The target, a Bacillus signal transduction histidine kinase regulating citrate/malate metabolism, has this sequence: MIVALSALLLSYKDKALKEDIRIHYKISDSLRDFPCKLFETNKIFGNLIMNAVEAVKELGDIPERTVYVQIDSGEGYYRIDVGNFGDVERFAEMVDRIFEEGFSTKGKKGRGYGLHIVKSVVEKHQGFIFPEIIDRMIVFKVRIPKELGDG

The starting design is a 90-residue minibinder: GSLDAVERYLRRRMEEEIERARRRLRRGPPSARELAQVRIRLLFAFWALLRTRLARRRRRRARGEDPPARDFSAEELERAADEIIREILR

This is the structural model for those sequences.
Amino acid sequence: MIVALSALLLSYKDKALKEDIRIHYKISDSLRDFPCKLFETNKIFGNLIMNAVEAVKELGDIPERTVYVQIDSGEGYYRIDVGNFGDVERFAEMVDRIFEEGFSTKGKKGRGYGLHIVKSVVEKHQGFIFPEIIDRMIVFKVRIPKELGDG
Amino acid sequence: GSLDAVERYLRRRMEEEIERARRRLRRGPPSARELAQVRIRLLFAFWALLRTRLARRRRRRARGEDPPARDFSAEELERAADEIIREILR
């Protein structure tokens, strides 16, 4: 998992840079014992990162063309946060619908990235995904419990 | 505003998680593992709501609209989750 995840994250960084978008990674946990399977992990990161990349494509020439990805752990759970600058008022108008199947934040057919897929995977592993507005940033936060030994 | 809408959404999500906990725990005597899983999901939902409430209050304080508010402690959140679980198991 660690090698495959690193390669995936680097590939997103390279793709984004070709469109003048930076991805800033802050990683302090390797997800070695992450409970999701590799393909599920790829769905989480792929959908969250590409959602953020699409959101910042509409921003002009500003430092705000940056996606922030933080991976760490707390006591008993993993944390994955993906954030981007954006129109927080427009986001707030849509917040009730963002995890619905078929929803697109841009109103364009076939261009939405599957936040519903992320929610489905996260909840399958007893986790929780939620949005947070921090100043002018929209941050999707994933919390997934660490596996304890089954009784 | 925008924080208010997110707070309303997270409150609804918390209510959904409480109902999910009720459904799971009604199926029969829960194992220790099942109780731990219900508890941690409730804690995640409460924490998400608390963070947005705190951010909303800090924004209002910076604008001079509200008096200072006390932050919730981790212990208060844990007690709330345990109280809900206890009520479901009665």
């Amino acid at each position: 998992m660690i090698v495959a995840l690193s390669a995936l994250l680097l590939s997103y960084k390279d793709k984004a840079l070709k469109e003048d978008i930076r991805i800033h990674y802050k990683i302090s946990d390797s997800l070695r014992d992450f409970p999701c399977k590799l393909f599920e992990t790829n769905k989480i990161f792929g959908n969250l990162i590409m959602n953020a990349v699409e959101a910042v494509k509409e921003l002009g020439d500003i430092p705000e063309r940056t996606v922030y990805v933080q991976i760490d752990s707390g006591e008993g759970y993993y944390r994955i946060d993906v954030g981007n600058f954006g129109d927080v008022e427009r986001f707030a108008e849509m917040v009730d619908r963002i995890f619905e199947e078929g929803f697109s934040t841009k109103g364009k057919k076939g261009r939405g990235y599957g936040l519903h897929i992320v929610k489905s995977v996260v909840e399958k592993h007893q986790g929780f995904i939620f949005p947070e507005i921090i100043d002018r940033m929209i941050v999707f936060k994933v919390r997934i419990p660490k596996e304890l030994g089954d009784g | 505003g925008s924080l208010d809408a997110v707070e309303r959404y997270l409150r609804r999500r918390m209510e959904e998680e409480i109902e999910r906990a009720r459904r799971r725990l009604r199926r029969g005597p829960p194992s220790a593992r099942e109780l731990a899983q219900v508890r941690i999901r409730l804690l995640f939902a409460f924490w998400a709501l608390l963070r947005t409430r705190l951010a909303r209050r800090r924004r209002r304080r910076a604008r001079g609209e509200d008096p200072p508010a006390r932050d919730f402690s981790a212990e208060e959140l844990e007690r709330a989750a345990d109280e809900i679980i206890r009520e479901i198991l009665r």

All structures and binding outcomes here are predictions from modeled complexes, not measurements.

The site centers on a target strand running from Phe128 to Ile133, and two binder helices cover it. On helix 1, Leu3 and Val6 rest against target Ile133, Tyr9 meets a largely nonpolar patch around target Phe99, and arginines pair with target Asp96 and Glu123. On helix 2, Phe44, Ala45 and Ala48 cover the area around target Phe128 and Phe130. Each trial makes one swap in the reference, meaning the best design so far.

## Trial 1: A48R

With A48R, predicted binding goes down sharply. In the reference, the methyl group of binder Ala48 lies against target Phe130. The variant has no reliable bound arrangement, which suggests that this close approach leaves little room for a long, charged side chain. Ala48 stays.

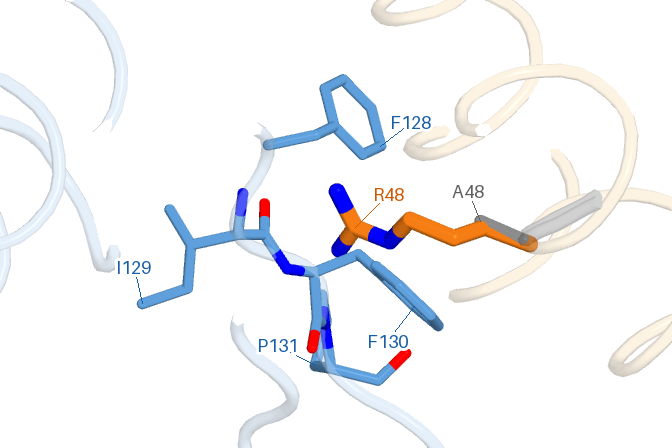
A48R is overlaid on the reference pose near target Phe130, with the old side chain gray, the new one orange and target residues blue. These views use one predicted model apiece and draw its polar contacts as dashes; the text follows the consensus of the predictions, so the two can differ.

## Trial 2: F44R

In silico, the F44R variant's affinity falls far below that of the reference. Binder Phe44 lies among target Tyr77, Gly127, Phe128, Arg143 and Pro145. With arginine, the binder cannot be placed with confidence. Likely causes are the loss of a broad nonpolar ring and a new positive charge beside target Arg143.

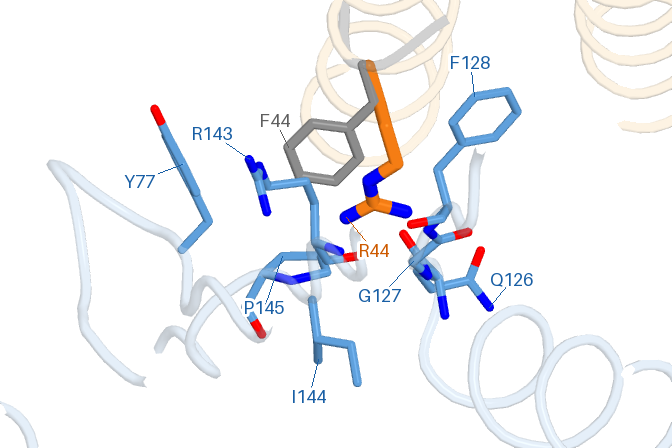
F44R is overlaid on the reference pose among target Tyr77, Phe128, Arg143 and Pro145.

## Trial 3: I40Q

The interface after I40Q is predicted to be more stable. This helix 2 position touches target Pro145 both before and after the swap, so the contacts do not explain the gain. Glutamine may suit a partly exposed spot, offering its carbons to the proline and its amide to water. The variant becomes the reference.

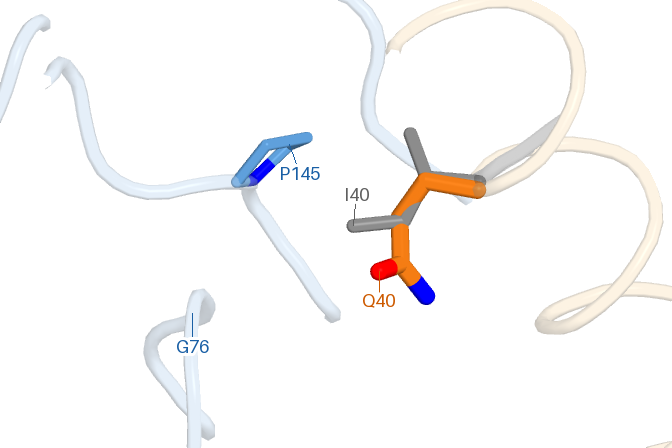
I40Q is shown beside target Gly76 and Pro145.

## Trial 4: V6F

V6F registers a large drop in computed affinity. Binder Val6 rests on target Ile133, whereas phenylalanine also reaches Val95, Pro131 and Glu132. Elsewhere, binder Arg41 picks up target Phe128, but binder Ala5, Tyr9 and Arg13 lose their packing against target Ala92, Phe99 and Phe128, respectively. The ring seems to gain its own contacts by unseating the rest of helix 1.

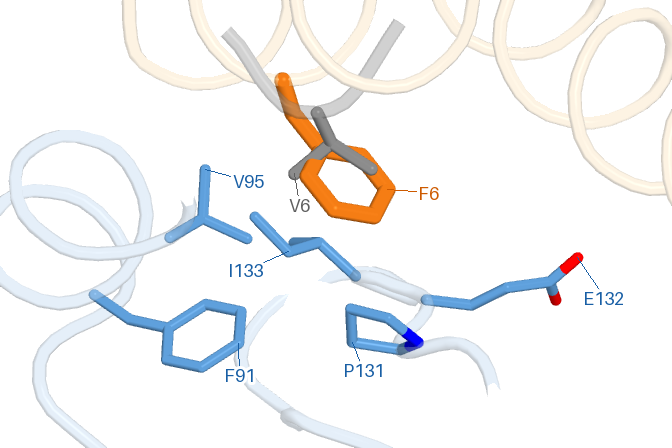
V6F is shown with target Val95, Pro131, Glu132 and Ile133.

## Trial 5: R13Y

With R13Y, expected binding goes down steeply. Although binder Arg13 lies near the like charge of target Lys119, it forms a salt bridge with target Glu123, leans on Phe128 and hydrogen-bonds to the Ile129 backbone. The variant yields no dependable pose, perhaps because tyrosine lacks the charge and flexibility to do all these jobs.

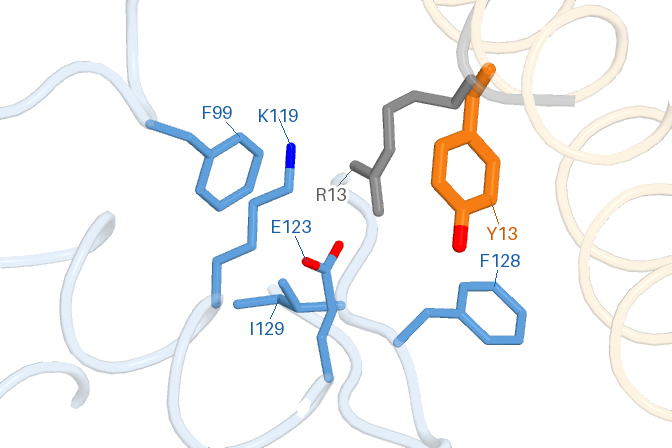
R13Y is shown with target Lys119, Glu123, Phe128 and Ile129.

## Trial 6: F44Y

The F44Y variant's modeled affinity declines relative to the reference. Tyrosine keeps target Tyr77, Phe128 and Arg143, but trades Gly127 and Pro145 for Arg79. Binder Gln37 gains hydrogen bonds and Gln40 reaches target Glu75, while binder Arg13 and Glu17 come off target Phe128. Accommodating the hydroxyl apparently costs more packing than the new contacts repay.

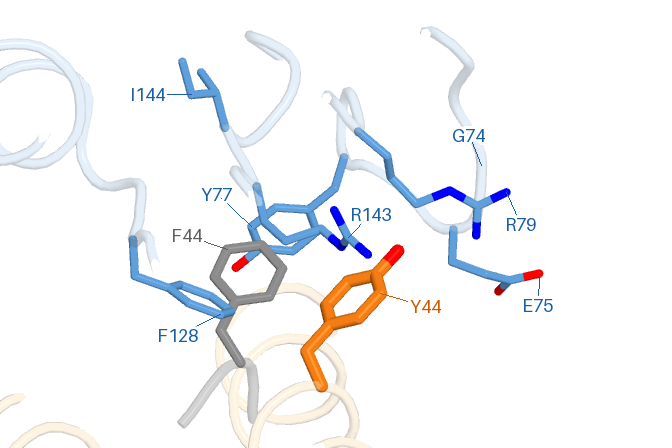
F44Y is shown with target Tyr77, Arg79, Phe128 and Arg143.

## Trial 7: S2D

After S2D, the modeled interface is about as stable as before. Binder Ser2, at the start of helix 1, only grazes the target, while aspartate settles against target Val88 and Ile133. Closer contact at this edge seems to count for little, and the reference keeps serine.

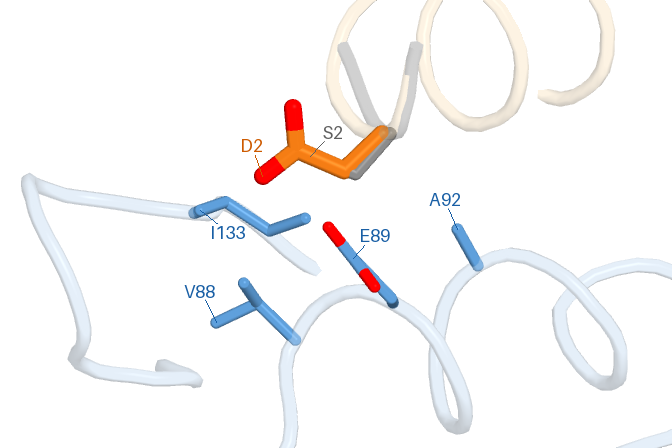
S2D is shown with target Val88, Glu89, Ala92 and Ile133.

## Trial 8: R41K

R41K registers a rise in predicted affinity. On helix 2, binder Arg41 touches target Gln126 and hydrogen-bonds to the Gly127 backbone. Lysine gives up both interactions and lies against target Gly127 and Phe128. The charge is unchanged, so the benefit may come from fitting a slimmer side chain beside the aromatic ring. The reference now carries I40Q and R41K.

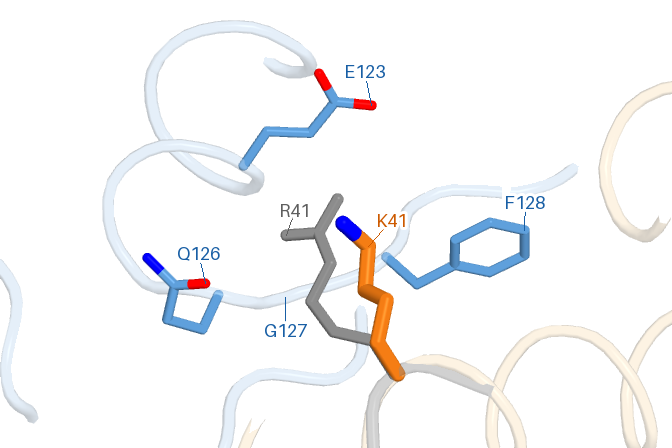
R41K is shown with target Gln126, Gly127 and Phe128.

## Trial 9: V6Y

With V6Y, computed binding goes down markedly. Tyrosine keeps valine's contact with target Ile133, adds Glu132 and hydrogen-bonds to the Pro131 backbone, but the binder shifts. Its Leu10 and Arg13 move onto target Phe130, and its Arg20 nears the like charge of target Lys119. Binder Leu3, Tyr9 and Arg13 lose target Ile133, Phe99 and Phe128, respectively. As with phenylalanine, the ring appears too bulky here.

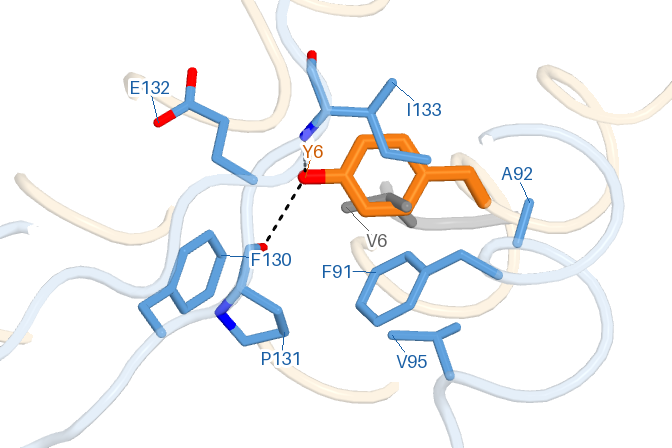
V6Y is shown with target Phe130, Pro131, Glu132 and Ile133.

## Trial 10: V6L

In silico, the V6L variant's affinity is on par with the reference. Leucine retains target Ile133 and adds Glu132, without the losses seen with the aromatic swaps. The position seems to tolerate modest aliphatic growth without rewarding it, so Val6 stays.

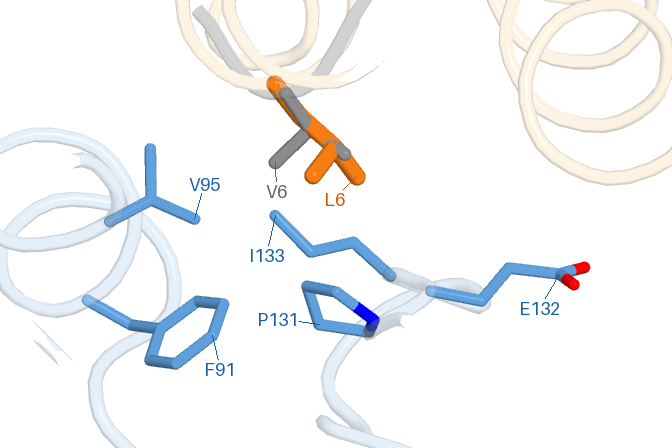
V6L is shown with target Val95, Glu132 and Ile133.

## Trial 11: A5I

The interface after A5I is expected to be about as stable as before. Alanine and isoleucine both touch target Ala92, and in the variant binder Val6 does too. The larger side chain finds no new partner, which may explain why it adds nothing. The swap is not kept.

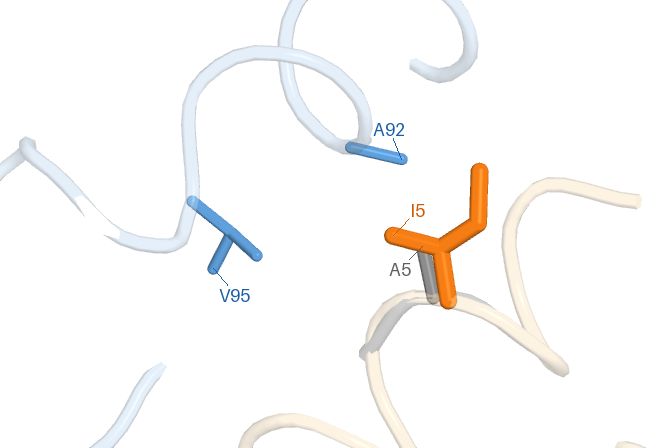
A5I is shown with target Ala92 and Val95.

## Trial 12: S2P

S2P leaves computed affinity essentially flat. In the current reference, binder Ser2 touches target Val88, and proline adds Glu89. Proline is often tolerated in a helix's first turn, where its missing backbone amide hydrogen is not needed, and that may apply here. The reference is unchanged.

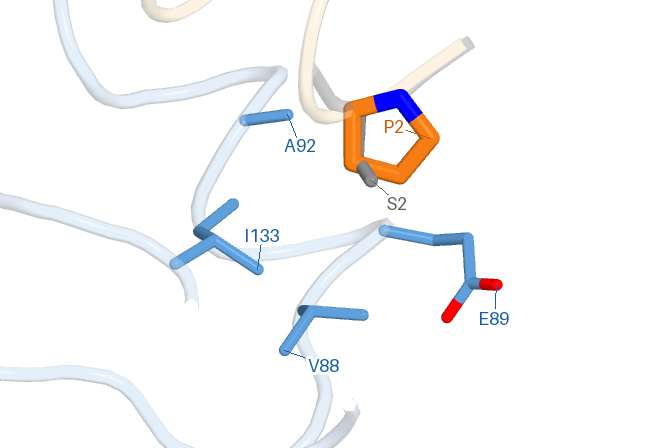
S2P is shown with target Val88 and Glu89.

## Trial 13: S2D

With S2D, now tried alongside Lys41, predicted binding again stays put. Aspartate keeps serine's contact with target Val88 and adds Ile133, but sits near the negative charge of target Glu89. These effects may cancel, or both may be small at the rim of the site. Serine stays.

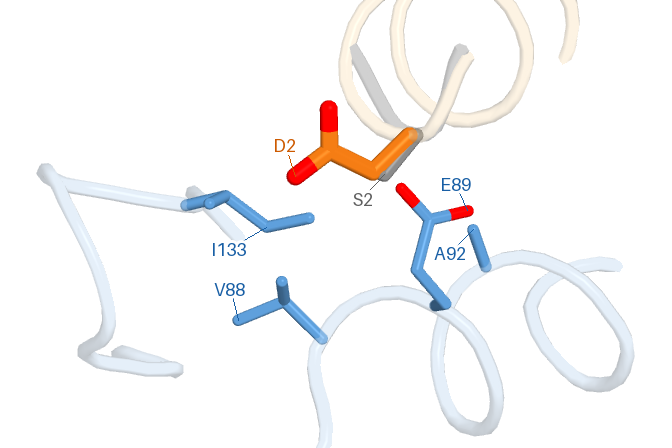
S2D is shown with target Val88, Glu89 and Ile133.

## Trial 14: D71P

The D71P variant's modeled affinity roughly matches the reference. Position 71 lies in a binder loop, and neither residue makes lasting contact with the target. Any stiffening from proline apparently matters little to the interface, and the swap is not carried forward.

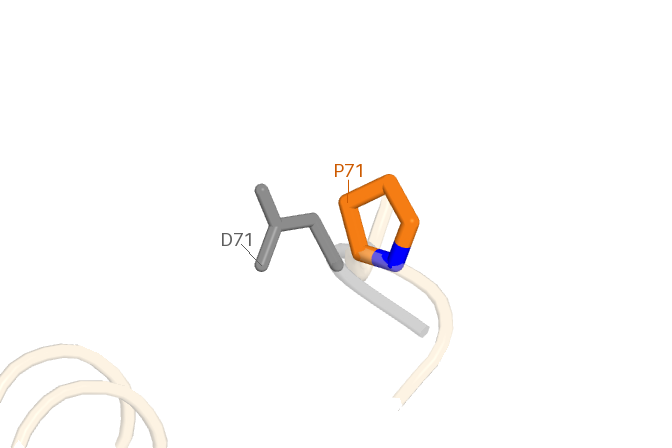
D71P is shown with no target residue near enough to draw.

## Trial 15: F44I

The interface after F44I is predicted to be less stable. Isoleucine holds target Phe128 and Arg143 but no longer reaches Tyr77 or Pro145, and binder Lys41 loses target Gly127. Being nonpolar seems insufficient here, since the shorter, branched side chain does not span the patch as phenylalanine does.

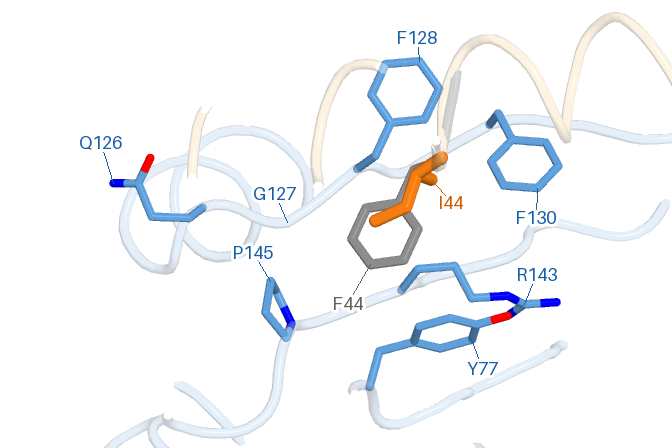
F44I is shown with target Tyr77, Phe128, Arg143 and Pro145.

## Trial 16: L10Y

L10Y registers a large fall in predicted affinity. Binder Leu10, on helix 1, only brushes target Phe130 and Pro131. The variant has no trustworthy pose, so the cause is uncertain, but light contact need not mean there is room for a rigid ring with a polar tip. Leucine stays.

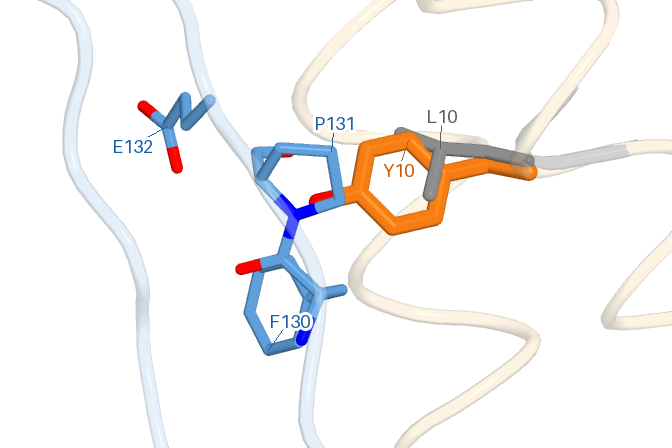
L10Y is overlaid on the reference pose near target Phe130, Pro131 and Glu132.

## The design and its target

The best design carries I40Q and R41K, and is predicted to bind far better than the start: GSLDAVERYLRRRMEEEIERARRRLRRGPPSARELAQVRQKLLFAFWALLRTRLARRRRRRARGEDPPARDFSAEELERAADEIIREILR

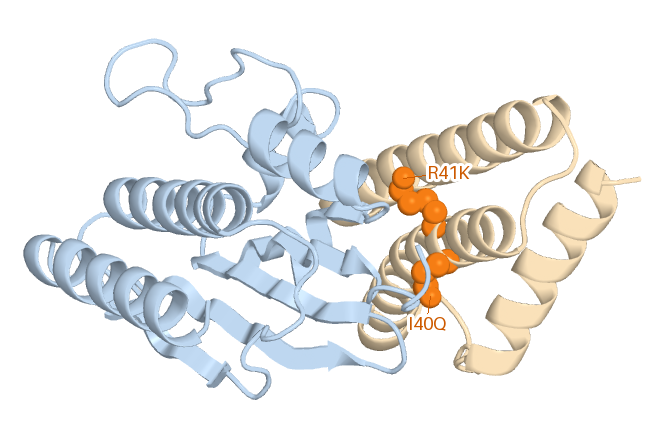
The whole final complex is shown with the target pale blue, the binder pale orange and the side chains that differ from the start as orange spheres.

The predictions favor a binder that keeps both helices closely seated over target Phe128 through Ile133. On helix 2, they favor phenylalanine at 44 to span target Tyr77, Phe128, Arg143 and Pro145, a small residue such as alanine at 48 against Phe130, glutamine at 40 beside Pro145, and lysine at 41 against Gly127 and Phe128.

On helix 1, they favor valine or leucine at 6, leucine over tyrosine at 10, and arginine at 13 to engage target Phe128 and the Ile129 backbone. Binder Tyr9 and the salt bridges from binder Arg12 and Arg51 to target Asp96 and Glu132 persist in the best design, though no trial tests them. Positions 2, 5 and 71 are indifferent to the swaps tried.

The predictions argue against aromatic rings at 6, tyrosine at 10 or 13, arginine at 44 or 48 and, less strongly, tyrosine or isoleucine at 44. They also disfavor swaps that gain contacts locally while pulling other binder residues off target Phe99 or Phe128.